# Designing a minibinder against bacterial acylphosphatase

The target is a bacterial acylphosphatase, and the starting design is a helical minibinder of 91 residues.

Target sequence: MKHYHIIVQGKVQGVGFRYFTALQAGEFDLVGFVRNSADGSVEIEVEGPEERIKHFIEKVKGGSPFSQVDKLSYSEQNHLANFSSFKIHY

Starting design: MREELERLYYRFVSLGRRILKANGISSAGMEALSKRAFNDWRSGKISAREFVDILLDFMAGLKEYLPKVSGEDAREYYRLKRDLEEFLKRV

Co-folded model of the target and the binder:
Amino acid sequence: MKHYHIIVQGKVQGVGFRYFTALQAGEFDLVGFVRNSADGSVEIEVEGPEERIKHFIEKVKGGSPFSQVDKLSYSEQNHLANFSSFKIHY
Amino acid sequence: MREELERLYYRFVSLGRRILKANGISSAGMEALSKRAFNDWRSGKISAREFVDILLDFMAGLKEYLPKVSGEDAREYYRLKRDLEEFLKRV
Repeated sequence: MKHYHIIVQGKVQGVGFRYFTALQAGEFDLVGFVRNSADGSVEIEVEGPEERIKHFIEKVKGGSPFSQVDKLSYSEQNHLANFSSFKIHY
Repeated sequence: MREELERLYYRFVSLGRRILKANGISSAGMEALSKRAFNDWRSGKISAREFVDILLDFMAGLKEYLPKVSGEDAREYYRLKRDLEEFLKRV
């Protein structure tokens, strides 16, 4: 079980990207959250088996059909957050 | 309430299609993802509040394309945004 913090930059707000992200998290049985940041980026925290997180990141890099992901950066956190579900923050 | 939200969704799809077409952009991605959200709401996987929040997210992204649309479509954009926001207050 790992905990990752992810920042996604590009045309990622106003394009259904948060909902798309939540669909991908569900496909990989991951928990955490996704939210828009004031700087135009999308912030994701995700928790689960590392191999599933890496597959999730590859799907998110591809973006939703209406988005454009210019950059994705991530870092492993030094603790588990123990999220109970994956939530979209609107 | 259900019929009203369905009508708002169809207004969204129609308007979004016209806005993007006026800008030379395919609407297929918006239509597919919003249809998935519509089906998830209809089946109970997401709430009406969540579905309206998703539609408003798309609406925010469509705003940048308004300069190239007709005045009629620009006015409908603001009417639909208002109607979605008013619906959200009731759910």

The binder's second helix lies against the target's Tyr19 and Leu23. Its third helix meets the target's loop from Gly14 to Gly16, along with Lys11, Arg18 and Tyr90. Side chains from the first, second and third helices gather around the target's Phe66.

All structures and binding effects described here come from computer prediction rather than laboratory tests. Every replacement is made in the binder, starting from the best design so far.

## 1. Position 33

With proline in place of Leu33, is predicted binding better, worse or the same as for the starting design?

Result: Far worse. Leu33, in the second helix, rests against the target's Gly16 and Tyr19, whereas the proline design has no reliable binding pose. Proline lacks leucine's reach and cannot donate a backbone hydrogen bond, so it probably both removes packing and distorts the helix.

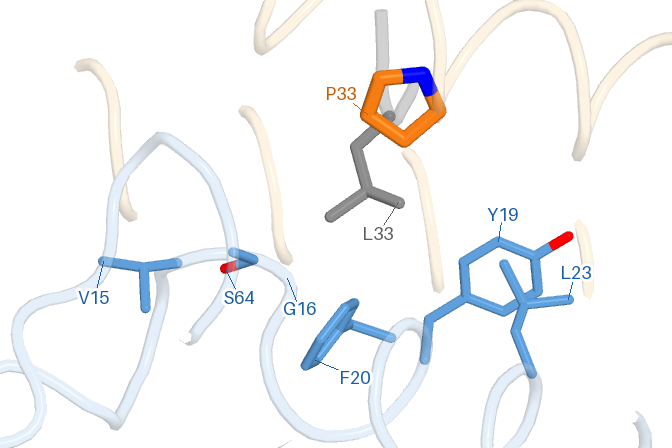
Proline in place of Leu33 near the target's Gly16 and Tyr19, with the old side chain gray, the new one orange and target residues blue. Each close-up shows one of several predicted models, with close polar atoms joined by dashes; a bond that most other predictions lack is treated as absent in the text.

## 2. Position 37

True or false: serine in place of Ala37 changes predicted binding very little.

Result: False; it deteriorates. Like alanine, serine sits against the target's Tyr19 and hydrogen-bonds to it through the backbone. However, the neighboring binder residue Arg36 loses its own backbone bond to that tyrosine. The added hydroxyl may disturb a close fit in the second helix.

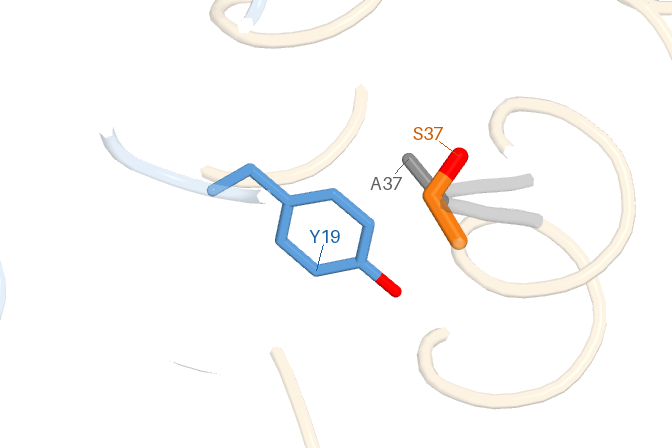
Serine in place of Ala37, beside the target's Tyr19.

## 3. Positions 47 and 53

With aspartate in place of Ser47 and glutamate in place of Asp53, is the design expected to lose or gain affinity?

Result: It gains predicted affinity, and both replacements are carried forward. Position 47 lies in a loop and has no lasting contact with the target in either form. Position 53, in the third helix, touches the target's Tyr90 before and after. Glutamate's extra methylene may fit the ring better, but this comparison cannot divide the credit.

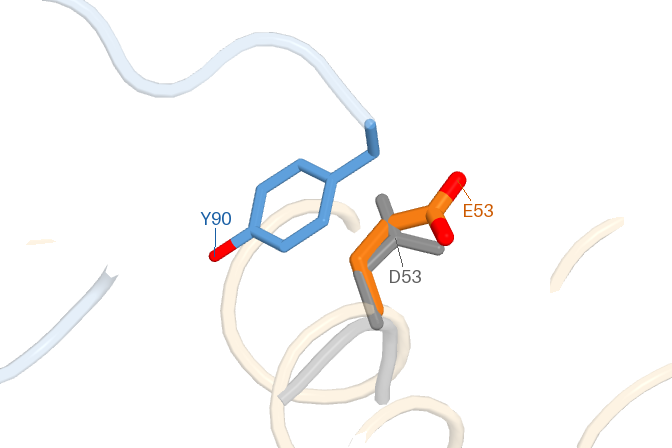
Glutamate in place of Asp53, beside the target's Tyr90.

## 4. Position 33

What does glutamate in place of Leu33 do to modelled binding?

Result: It impairs it severely. Leucine's contacts with the target's Gly16 and Tyr19 disappear, and glutamate lies against the target's Pro65 instead. Glutamate suits a helix much better than proline does, so the likely problem here is putting a charge where a hydrophobic side chain fits.

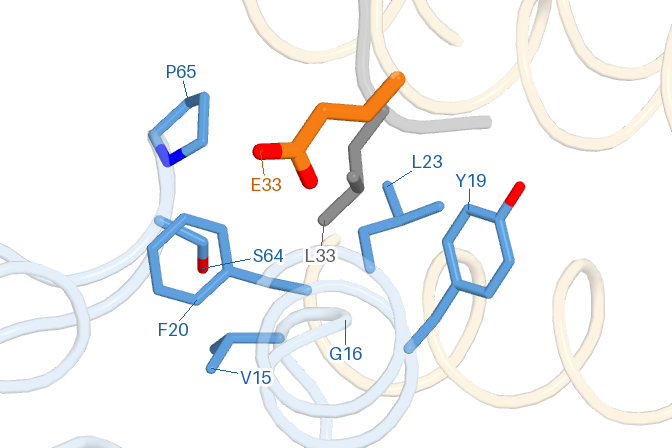
Glutamate in place of Leu33, with target residues including Gly16, Tyr19 and Pro65.

## 5. Position 40

Is a design with glutamate in place of Asp40 predicted to outperform the best design so far?

Result: No, it underperforms. Either acid, extending from the second helix, hydrogen-bonds to the target's Tyr19, so the contacts do not explain the decline. The shorter aspartate may hold that bond with less strain.

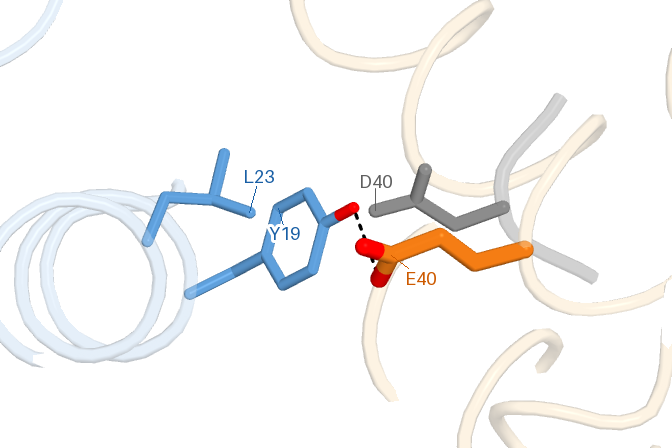
Glutamate in place of Asp40, near the target's Tyr19 and Leu23.

## 6. Positions 53 and 58

Do serine in place of Glu53 and histidine in place of Phe58 sacrifice predicted binding strength?

Result: Yes, a great deal of it. Serine still touches the target's Tyr90. Phe58, in the third helix, packs against the target's Val15, Gly16 and Phe66, which the smaller, more polar histidine only grazes.

The interface also shifts. The binder's Leu33 loses the target's Gly16, its Ala60 meets the target's Gly14, and its Leu62 and Tyr65 reach the target's Phe66. Poorer hydrophobic packing at position 58 is a plausible cause, although either replacement could contribute.

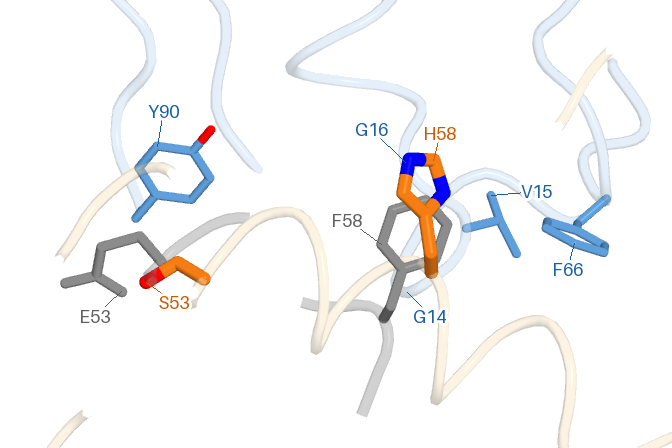
Histidine in place of Phe58 and serine in place of Glu53, with the target's Gly14, Val15, Gly16, Phe66 and Tyr90.

## 7. Position 53

With aspartate in place of Glu53, is computed binding better, worse or the same?

Result: Worse. This restores the original residue while keeping the binder's Asp47, so it shows that glutamate at position 53 helps in its own right. Both acids touch the target's Tyr90 and carry the same charge, which suggests that glutamate's length or its greater preference for helices matters.

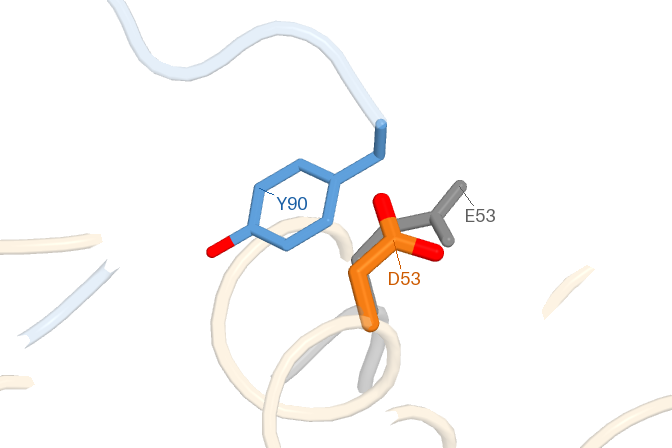
Aspartate in place of Glu53, beside the target's Tyr90.

## 8. Positions 36 and 50

True or false: tyrosine in place of Arg36, together with valine in place of Glu50, makes little difference to predicted binding.

Result: False; it deteriorates sharply. Tyrosine keeps arginine's backbone hydrogen bond to the target's Tyr19 and its packing against the target's Tyr19 and Leu23. In the third helix, valine only brushes the target's Tyr90, against which Glu50 rested. Both replacements remove a charge, but neither the contacts nor this paired comparison identify the cause.

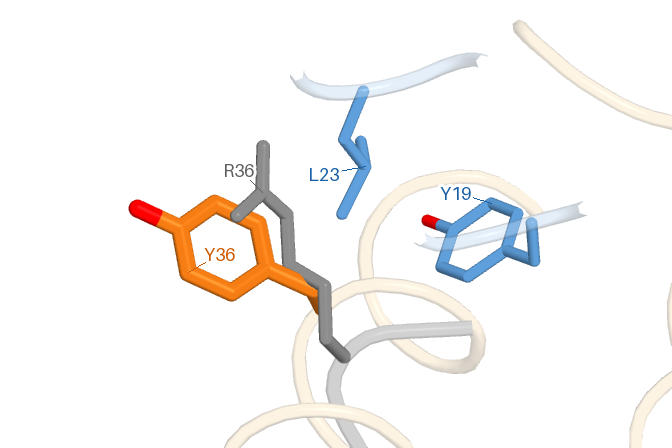
Tyrosine in place of Arg36, beside the target's Tyr19 and Leu23.

## 9. Position 37

Is affinity expected to fall or rise with glutamate in place of Ala37?

Result: Predicted affinity falls steeply. Alanine fits closely against the target's Tyr19, but with glutamate no dependable pose emerges. Together with the serine result, this suggests that the spot has little room for anything larger or more polar than a methyl group.

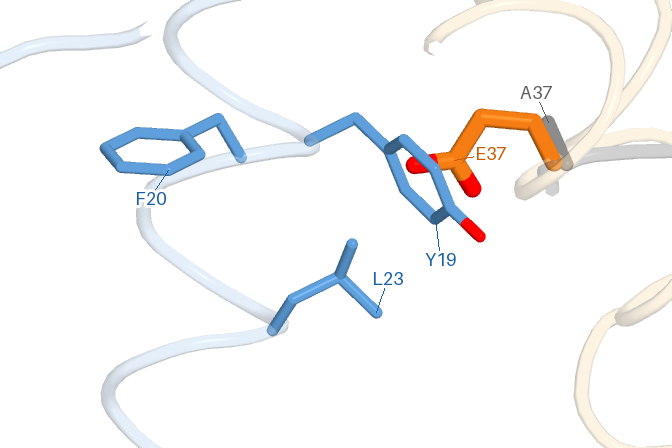
Glutamate in place of Ala37, laid onto the earlier design's pose near the target's Tyr19, Phe20 and Leu23.

## 10. Position 50

How does aspartate in place of Glu50 affect modelled binding?

Result: It enhances it, and Asp50 is carried forward. The shorter acid makes only glancing contact with the target's Tyr90, so added packing does not explain the gain. Valine also drew away from that ring, but lacked the charge and came with another replacement. Close contact here appears dispensable, while the negative charge may be useful.

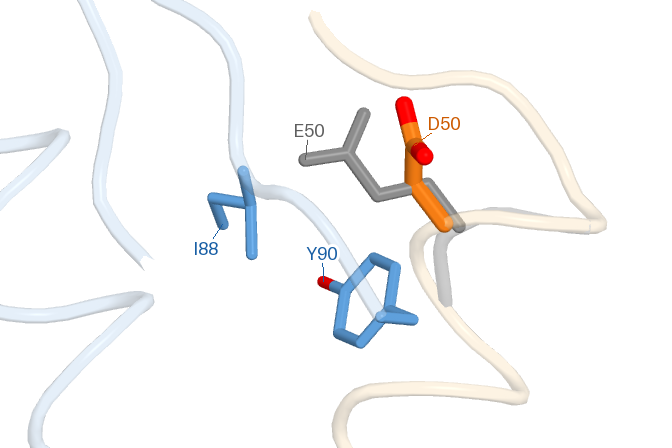
Aspartate in place of Glu50, near the target's Ile88 and Tyr90.

## 11. Position 53

Does a design with methionine in place of Glu53 outperform the best design so far in predicted binding?

Result: No, it falls behind. Methionine lies against the target's Tyr90 just as glutamate does, so contact alone does not distinguish them. Aspartate offers the charge without the length, and methionine the length without the charge. The position seems to favor having both.

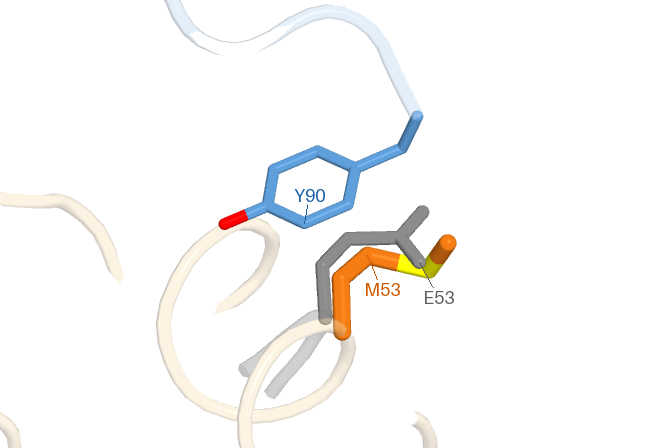
Methionine in place of Glu53, beside the target's Tyr90.

## 12. Position 60

Does serine in place of Ala60 cost any predicted binding strength?

Result: No, predicted strength improves, and Ser60 is carried forward. Alanine at this third-helix position has no persistent contact with the target, while serine lightly touches the target's Gly14. A small polar group may suit the exposed loop backbone, though so faint a contact leaves the reason uncertain.

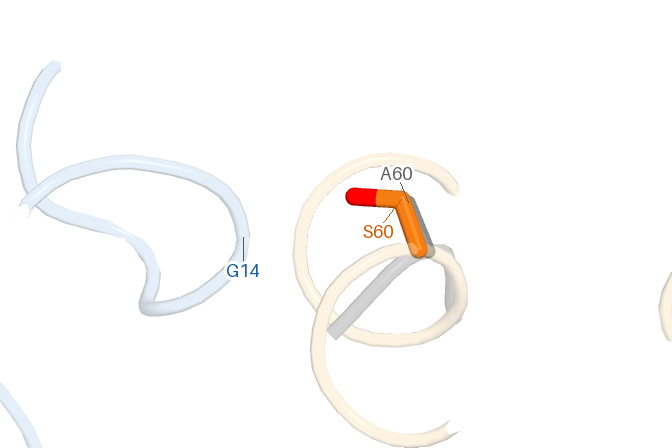
Serine in place of Ala60, near the target's Gly14.

## 13. Position 64

With valine in place of Glu64, is the design expected to bind better, worse or the same?

Result: About the same, so Glu64 stays. This third-helix glutamate forms a salt bridge with the target's Lys11, whereas valine makes no sustained contact. The bridge apparently adds little, perhaps because water competes for both charges.

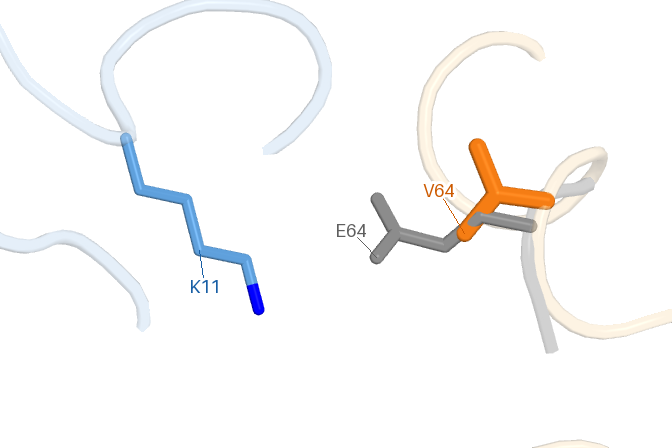
Valine in place of Glu64, near the target's Lys11.

## 14. Position 30

True or false: isoleucine in place of Met30 leaves predicted binding nearly unchanged.

Result: False; it weakens. Met30 reaches from the second helix to the target's Phe66. Isoleucine loses that contact, and the binder's Phe58 also parts from the same ring. Both side chains are hydrophobic, so shape is the likely issue: the long, flexible methionine can settle where the shorter, branched isoleucine cannot.

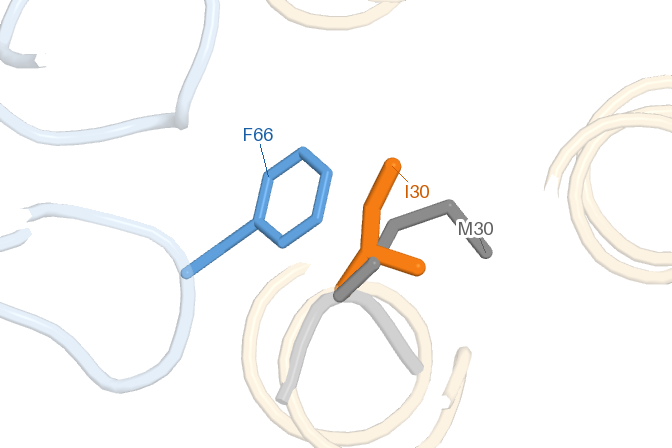
Isoleucine in place of Met30, near the target's Phe66.

## 15. Positions 20 and 61

With tryptophan in place of Leu20 and aspartate in place of Gly61, does predicted affinity go down or up?

Result: It goes far down. Beforehand, Leu20 in the first helix packs against the target's Phe66, and Gly61 in the third just skims the target's Gly14. Afterward, the binder cannot be placed with confidence. Both replacements add bulk and could crowd the interface, but their effects cannot be separated.

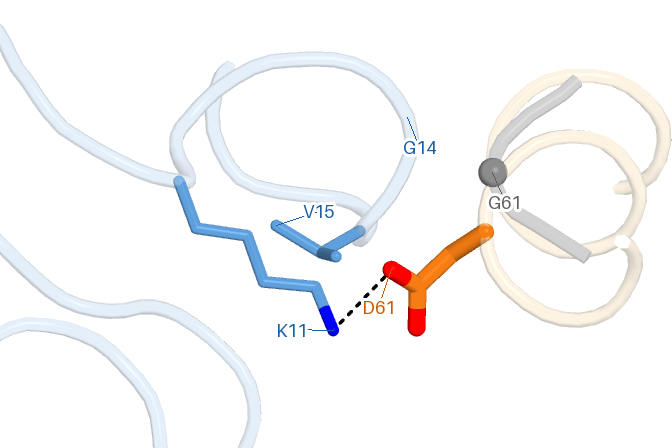
Aspartate in place of Gly61, near the target's Lys11, Gly14 and Val15.

## 16. Position 58

What does methionine in place of Phe58 do to computed binding?

Result: It impairs it. Methionine only grazes the target's Gly14, Val15 and Gly16, and no longer reaches the target's Phe66. The binder's Gly61 gains a backbone-to-backbone hydrogen bond with the target's Gly14, but this does not compensate. As with histidine, the loose fit suggests that this site favors a broad, nonpolar ring.

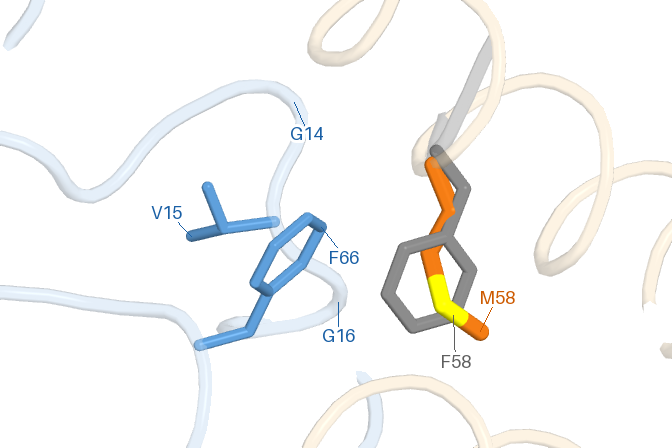
Methionine in place of Phe58, with the target's Gly14, Val15, Gly16 and Phe66.

## What this target wants from a binder

The best design overall is design 12, which carries Asp47, Asp50, Glu53 and Ser60. It is predicted to bind far better than the starting design, and its interface is modelled with confidence.

Final design: MREELERLYYRFVSLGRRILKANGISSAGMEALSKRAFNDWRSGKIDARDFVEILLDFMSGLKEYLPKVSGEDAREYYRLKRDLEEFLKRV

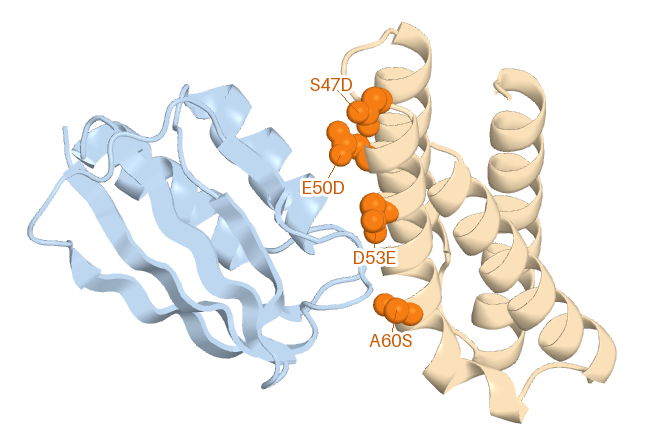
The whole final complex, with the target pale blue, the binder pale orange and the side chains that differ from the start as orange spheres.

The predictions favor preserving the hydrophobic center. The binder's Leu33 covers the target's Gly16, Tyr19 and Phe20, and its Phe58 covers the target's Val15, Gly16 and Phe66. The binder's Met30 and Leu20 complete the packing around that Phe66.

Around the target's Tyr19, they favor a small alanine at binder position 37 and a short hydrogen-bonding aspartate at 40, with Arg36 and Ile54 also in contact. The binder's Asp57 hydrogen-bonds to the backbone of the target's Gly14 and Gly16 and pairs with the target's Arg18, although its importance is untested.

The favored refinements are modest: glutamate at binder position 53 and aspartate at 50 near the target's Tyr90, and serine at 60 near the target's Gly14. The salt bridge to the target's Lys11 appears optional.

The predictions argue against proline or an acid at binder position 33, larger polar residues at 37, branching at 30 and giving up the phenyl ring at 58. They also disfavor adding bulk at 20 and 61 together, and combining tyrosine at 36 with valine at 50.